# Editing an antibody against an Alistipes specificity-domain protein

The starting design is an antibody Fv that meets its target mainly through light-chain CDR-L1 and CDR-L3, with the heavy chain alongside. The target is a type I restriction modification DNA specificity domain-containing protein from Alistipes, possibly just one domain of it. All structures and binding effects described here are computed, and none has been measured.

Target sequence: MTKKGDILLERSGGTKDNPVGRVAYFNENDAYVANNFTQTLRSIGDIESYYLFHFLFYYYKMNKMKIRSMGNQTTGIQNLNMDDYMQIAIPVPPREHQELFISIAKQAEKSKSELRQAIEKIDRVMKSLMQ

Starting design: VH: EVQLVQSGAEVKKPGESLRISCKGSGYTFTSYYIEWVRQMPGKGLEWMGDIYPDDSSTTYSPSFQGHVTISADKSISTAYLQWSSLKASDTAMYYCARVFKPPSTILDYWGQGTLVTVSS VL: DIVMTQTPLSLPVTPGEPASISCKSSQSVRLLLNGRYNMTWYLQKPGQSPQLLIYWDSKRFSGVPDRFSGSGSGTDFTLKISRVEAEDVGVYYCQNAVFFQVTFGQGTKLEIK

Backbone model:
């Protein structure tokens, strides 16, 4: 059962240009049955759920080929290697910086016409978090 | 037994091109990232970049982006590090290494190193 | 980039005695799976390539003697050698990685005094 704050991870499917491993944020406290092609992730400890979601979303967008390397492909369907995926290294900045990242990521969601500028801001914040 | 065997030492002049190689054996070459690491004389380790031989995708350190080219030929299980125009500051030992855990980037096997000397 | 700072840079040790090497990162980096930290330790013996010792902050690589141990959390990590042997001489490097970007510490030269 998925809960509000859970992250839904695509485990199977994908295409040549869109490898398996896409994520979505579950914003409802509903009795919701995940299918066989998804995996539920829950944030731990000092990592905010929304921060983890936006980080994994950004990670996928910027590292599609690396995500592809975690997948197996038979007959055109990719299956994500969960042992590799679960070893993704996550920067854990102070809570204030996590919230800054969240706010910038939400801004990018709201304005498609200003998307280029928001992407540049996110990229700079992510590079700063890596310093 | 997993082995990474690098090409031999090189002595070059500034401005010359160079390609050095790293041949993997004893494992499925296309299933593992290969990293390149520079060690200047008397200095520590510096990461240069990587390649996934299956699809030739690469990542470069910002310090080396545009200065070197990383490539691979999966048909002969070989990765390459290449300069189009060497500088004296490129004098160093260059290592290739295999990634044990790709997201964590843990380097479990290293080549023996290739010494590149660039002098006038 | 993550900055990795090792101390000390030179560590003379009497054989049979313990040794301790510190590594501090500018950023805390955890694994999604288990919350372990992405801290790796290598040894480069004189005239040799680096070799993997410890990964995921404390896990010993296959074949590494149990006198080597890793510990730490957050941004502060330690490699310990319970009883230094002559074969342990060389330069020790810590390493972190995130977004497939790799950073090494400056190295700690361990030598017999």

Numbering runs sequentially along each chain. Light-chain S28, R30, L32 and L33 form backbone hydrogen bonds along target M86 to V92, while light-chain F99 rests against target F55, Y58, Y59, M126 and M130. Heavy-chain Y33 and D50 meet target K66, and heavy-chain P103 lies against target M70, D84, Q87 and I88.

Each candidate is built from and compared with the incumbent, the best design so far.

## Heavy-chain K101->Y and light-chain F99->P

This pair is predicted to destabilize the complex severely. In the incumbent, K101 in CDR-H3 touches target Q87, and F99 in CDR-L3 covers a largely aromatic target patch. Proline offers less surface and constrains the backbone, which may matter, but the candidate cannot be placed reliably and neither edit is isolated.

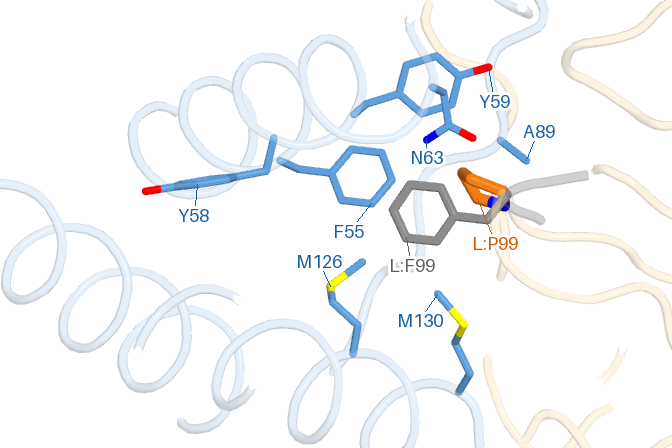
Light-chain F99->P near target F55, Y58 and Y59, with the old side chain gray, the new one orange and target residues blue. The close-ups each come from a single predicted structure, whose polar contacts are dashed; the text follows the consensus of the predictions, so the two can differ.

## Heavy-chain P102->D and light-chain F99->L

The candidate is expected to be a weaker binder. P102 in CDR-H3 only grazes target D84, so an aspartate could bring like charges together, while leucine shrinks the side chain at light-chain 99. With no dependable model of the complex, these remain guesses.

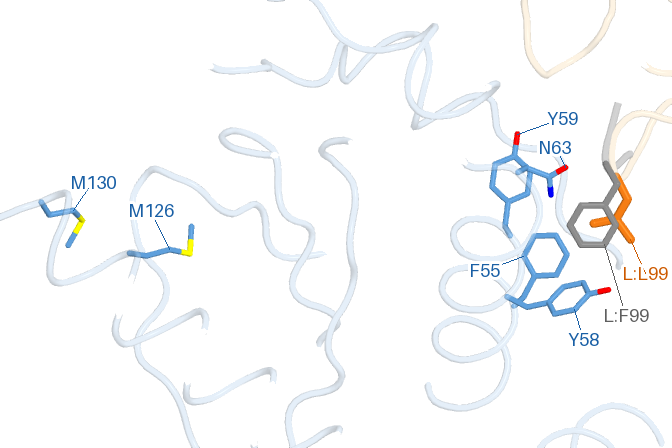
Light-chain F99->L beside target F55, Y58 and Y59.

## Light-chain R30->A/L33->K/N38->P

These CDR-L1 edits are predicted to be helpful. A30 gives up the salt bridge to target D46 and the contact with V92, but keeps its backbone hydrogen bond to I90. K33 holds target M86 as leucine did, and P38 settles against target A89, which asparagine hardly reached. Backbone pairing therefore seems to matter more than the salt bridge, though the credit cannot be divided. This candidate becomes the incumbent.

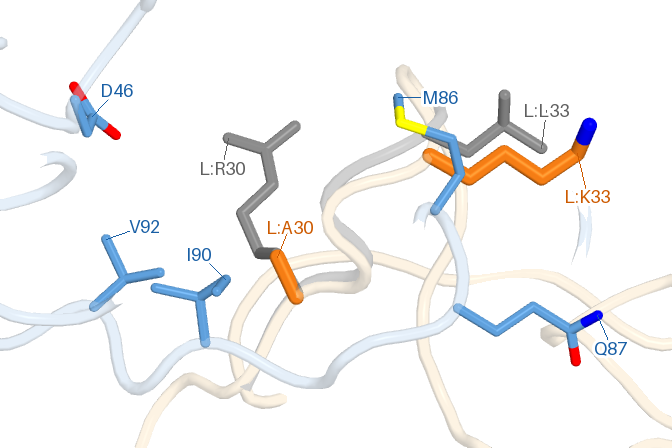
Light-chain R30->A/L33->K with target D46, M86, I90 and V92.

## Heavy-chain Y33->R and light-chain S28->T/F99->L

Together, these edits are predicted to be harmless, with no clear gain. In CDR-H1, arginine replaces a ring lying against target K66 with a like charge. Light-chain T28 keeps its backbone bond to target V92 and adds packing there, while L99 retains target F55 and Y59 but loses Y58 and M130. Gains and losses may cancel, and leucine at 99 appears tolerable in this setting. The incumbent stays.

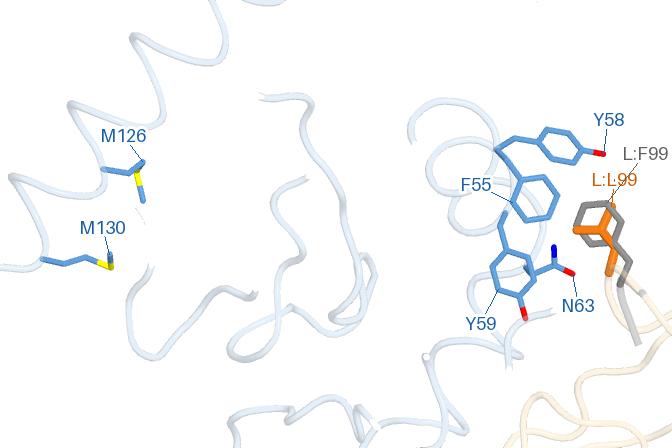
Light-chain F99->L shown with target F55, Y58, Y59 and M130.

## Heavy-chain F100->Y/K101->R and light-chain F100->R

This combination is predicted to stabilize the complex. Heavy-chain 100 has no steady target contact before or after, but R101 forms a salt bridge with target D84, where lysine only brushed Q87. In CDR-L3, R100 trades packing on target Y59 and K66 for a hydrogen bond to the M62 backbone. Arginine's reach and hydrogen-bond donors plausibly suit both sites. All three edits are carried forward.

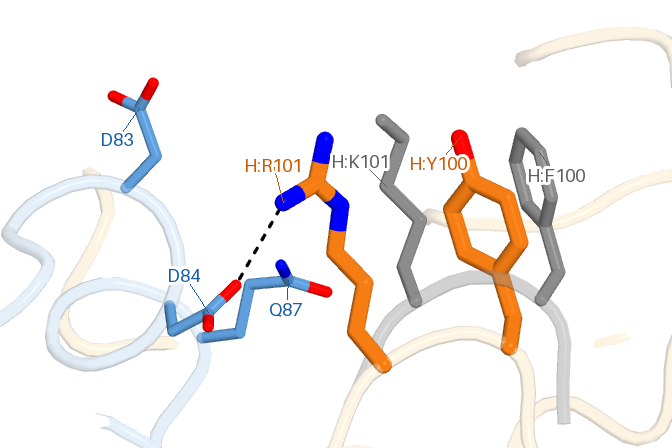
Heavy-chain F100->Y/K101->R near target D83, D84 and Q87.

## Heavy-chain P103->N and light-chain L32->R/F99->Y

A much weaker binder is expected. All three edits make well-packed nonpolar positions more polar: P103 against target M70 and I88, L32 among target L52, Y85, M86 and I90, and F99 against target Y58, Y59 and M62. Burying arginine would be especially costly, but no reliable binding arrangement emerges to test that idea.

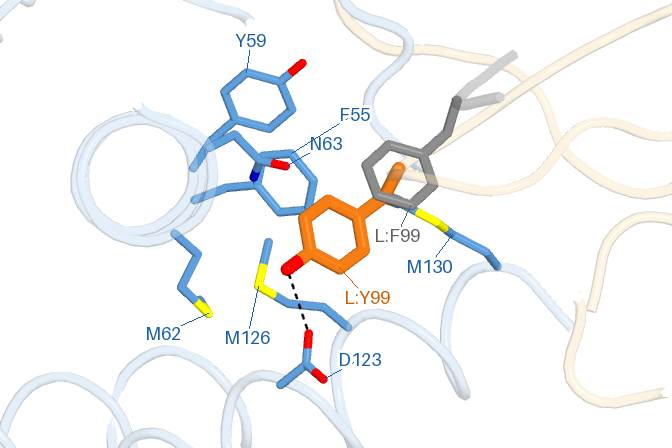
Light-chain F99->Y with target F55, Y59 and M62.

## Heavy-chain Y52->K and light-chain V29->L

These edits are predicted to be very harmful. Y52 in CDR-H2 lies against target S69, and V29 in CDR-L1 against target A89. Lysine adds positive charge in the neighborhood of target K66, and leucine might crowd the paired backbones. The candidate's placement is too uncertain to distinguish these explanations.

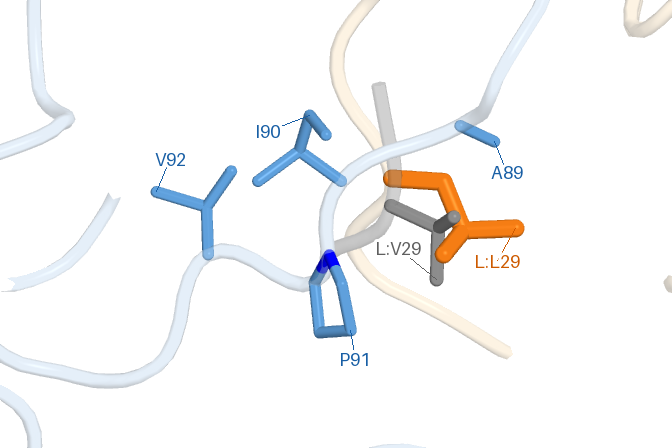
Light-chain V29->L beside target A89, I90, P91 and V92.

## Heavy-chain T105->Y and light-chain A30->L

The pair is predicted to be harmless, leaving the incumbent in place. Y105 in CDR-H3 hydrogen-bonds to target K66, where threonine had no lasting contact. L30 keeps the backbone bond to target I90 and adds packing on I47 and V92, while light-chain S28 loses its packing on V92. Extra contacts do not guarantee a better prediction.

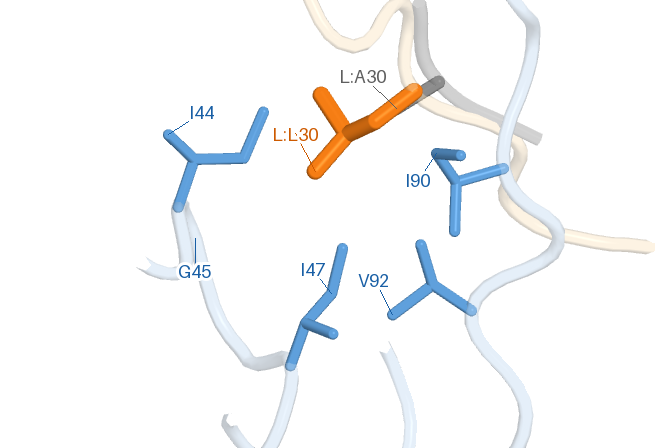
Light-chain A30->L near target I47, I90 and V92.

## Light-chain L32->G/R100->F

This candidate is predicted to destabilize the complex greatly. Glycine removes the leucine from its hydrophobic pocket and may loosen the backbone that bonds to target M86 and I88. Phenylalanine cannot make arginine's bond to target M62, but earlier incumbents accommodated it. L32->G is thus the likelier cause, although no trustworthy model confirms it.

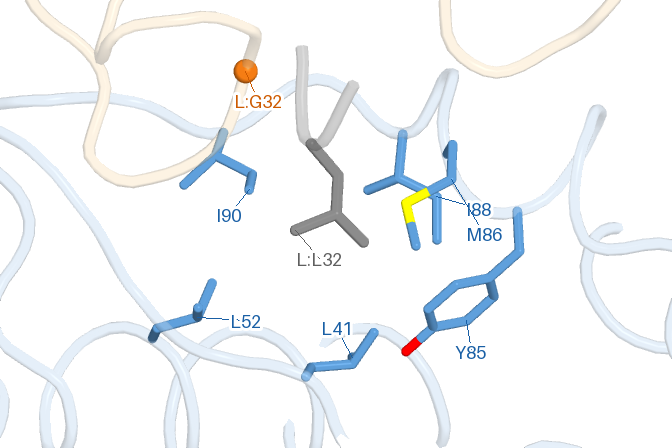
Light-chain L32->G laid onto the incumbent's pose, among target L52, Y85, M86 and I90.

## Heavy-chain T105->S and light-chain A97->I

The result is expected to be a stronger binder. Heavy-chain 105 stays clear of the target, and position 97 in CDR-L3 only skims target A89 with either side chain. Elsewhere, heavy-chain Y33 gains a hydrogen bond and packing with target S69, heavy-chain D55 meets target M65, and light-chain V98 leaves target A89. The edited residues' contacts do not explain the gain, which may come from loop positioning. Both edits join the incumbent.

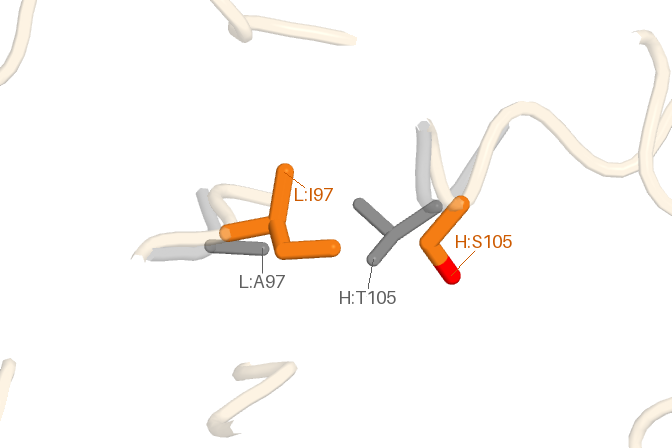
Light-chain A97->I and heavy-chain T105->S, with no target residue close enough to draw.

## Heavy-chain D50->I/P103->V and light-chain L31->M

The prediction for this set is harmful. In CDR-H2, isoleucine abolishes the salt bridge to target K66. V103 keeps target M70, Q87 and I88 but loses K66 and D84, and M31 in CDR-L1 keeps target Q87 but loses A89. Light-chain W56 also drops its hydrogen bond to target Q87. The loss probably reflects several of these changes.

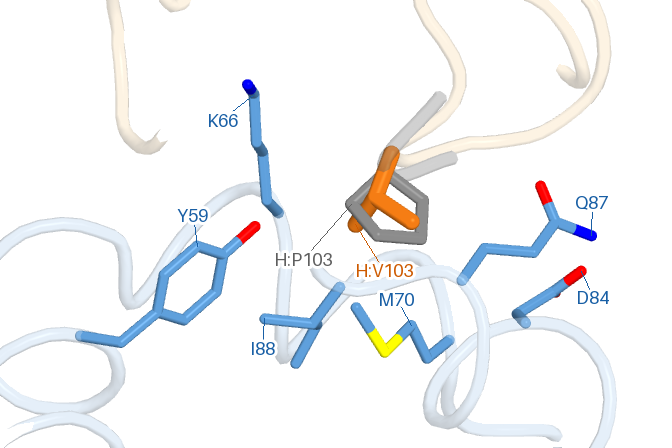
Heavy-chain P103->V among target K66, M70, D84, Q87 and I88.

## Heavy-chain D55->L/R101->T and light-chain L32->W

These edits are predicted to destabilize the complex. L55 in CDR-H2 keeps target M65 and adds R68, but the short, neutral T101 loses the salt bridge to target D84. W32 reaches further, to target L41 and I90, yet both it and light-chain K33 lose their backbone bonds to target M86. The larger ring may fill the pocket at the expense of backbone pairing, though the lost salt bridge could also be responsible.

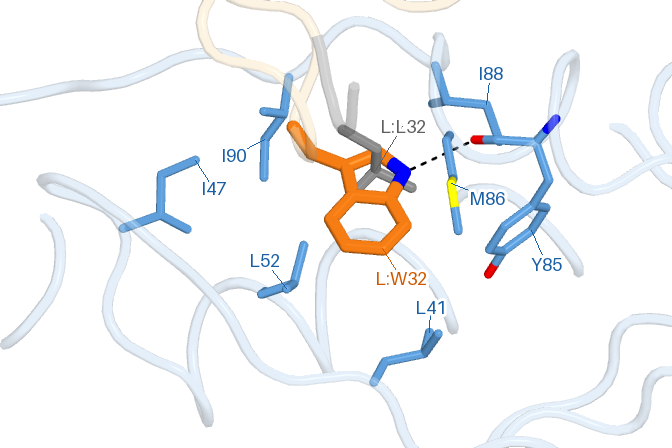
Light-chain L32->W among target L41, L52, Y85, M86, I88 and I90.

## Heavy-chain S57->L/Y100->A and light-chain R100->N

This candidate is expected to bind about as well as the incumbent, which is retained. L57 in CDR-H2 touches target M65 as serine did, and heavy-chain A100 gives up only a glancing contact with target Q87. Light-chain N100 exchanges the bond to target M62 for one to K66 and keeps the bond to N63. Heavy-chain D50 loses its salt bridge to target K66, perhaps offset by asparagine's new bond.

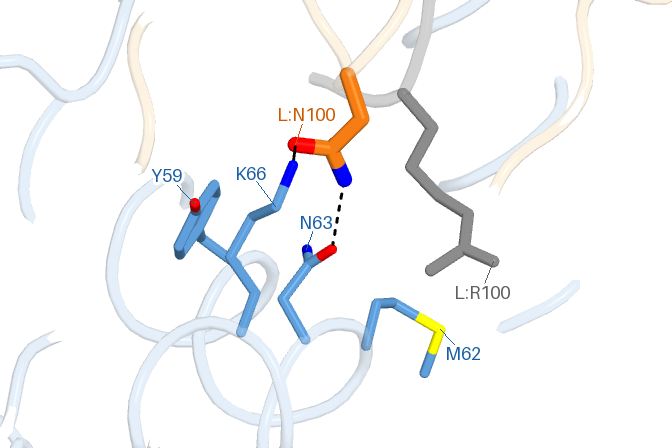
Light-chain R100->N with target M62, N63 and K66.

## Heavy-chain P102->K/I106->R and light-chain I97->Y

The trio is predicted to be harmless but no improvement, so it is not kept. K102 forms a salt bridge with target D84 while losing proline's contact with M70. R106 in CDR-H3 and light-chain Y97, both previously at the fringe, now hydrogen-bond to target Q87, and Y97 also rests on A89. The cost of shedding water and fixing flexible side chains may cancel these gains.

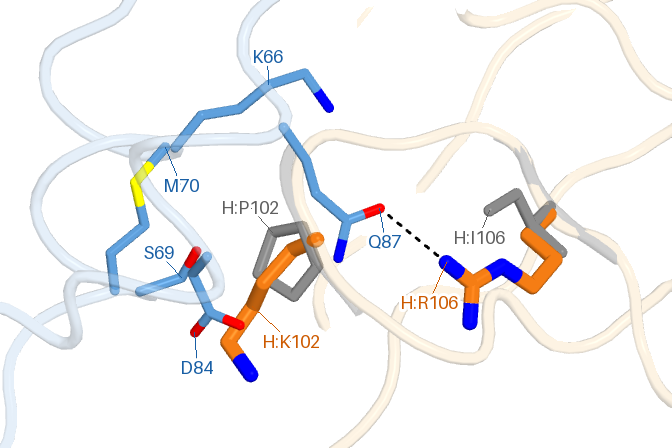
Heavy-chain P102->K/I106->R near target S69, M70, D84 and Q87.

## Light-chain P38->R/R100->L

The pair is expected to give a far weaker binder. R38 swaps packing on target A89 for a hydrogen bond to Q87. L100 touches target N63 but cannot replace arginine's bonds to M62 and N63. Heavy-chain contacts with target M65 and K66 also thin out. Since earlier incumbents accommodated a nonpolar residue at light-chain 100, a change in CDR-L1 shape may contribute too.

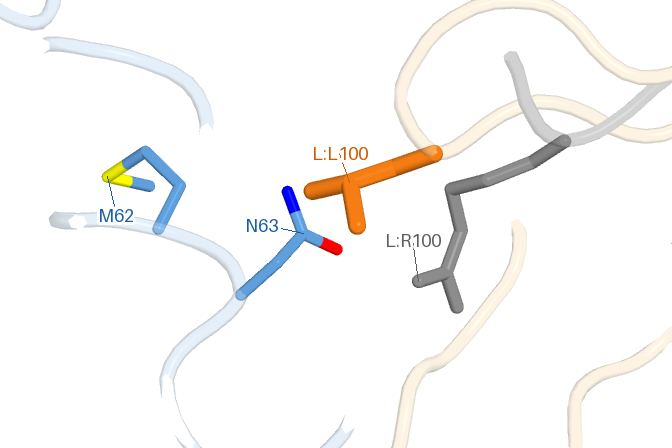
Light-chain R100->L beside target M62 and N63.

## The final design

The best design carries heavy-chain F100->Y/K101->R/T105->S and light-chain R30->A/L33->K/N38->P/A97->I/F100->R. It is expected to be a much stronger binder than the start, with moderate confidence in its modelled interface.

Final design: VH: EVQLVQSGAEVKKPGESLRISCKGSGYTFTSYYIEWVRQMPGKGLEWMGDIYPDDSSTTYSPSFQGHVTISADKSISTAYLQWSSLKASDTAMYYCARVYRPPSSILDYWGQGTLVTVSS VL: DIVMTQTPLSLPVTPGEPASISCKSSQSVALLKNGRYPMTWYLQKPGQSPQLLIYWDSKRFSGVPDRFSGSGSGTDFTLKISRVEAEDVGVYYCQNIVFRQVTFGQGTKLEIK

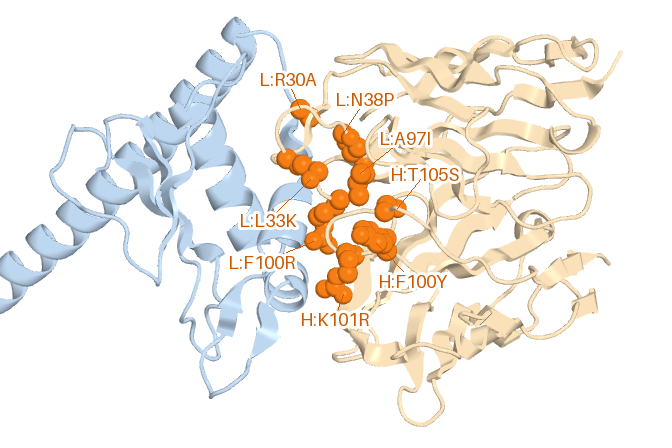
The final complex, with the target pale blue, the binder pale orange and side chains that differ from the start as orange spheres.

## What this target wants

The predictions favor a CDR-L1 backbone paired with target M86, I88, I90 and V92. Side chains at light-chain 30 and 33 can vary, but the best design keeps leucine at 32 in the pocket by target L52, Y85 and M86, with compact V29 and P38 against target A89. Light-chain 99 suits a sizeable nonpolar group against target F55, Y58 and Y59, and light-chain 100 a hydrogen-bond donor near target M62 and N63.

On the heavy chain, they favor arginine at 101 facing target D84 and proline at 103 against target M70 and I88. Aspartate at 50 and tyrosines at 33 and 52 complement target K66 and S69, though the D50 salt bridge appears replaceable.

Because edits always came in groups, the cautions are inferences. The predictions argue against charge, glycine or a bulky ring at light-chain 32, proline at light-chain 99, replacing heavy-chain P103 or light-chain P38, and combining heavy-chain Y52->K with light-chain V29->L. Adding contacts at the rim brings no reliable predicted gain.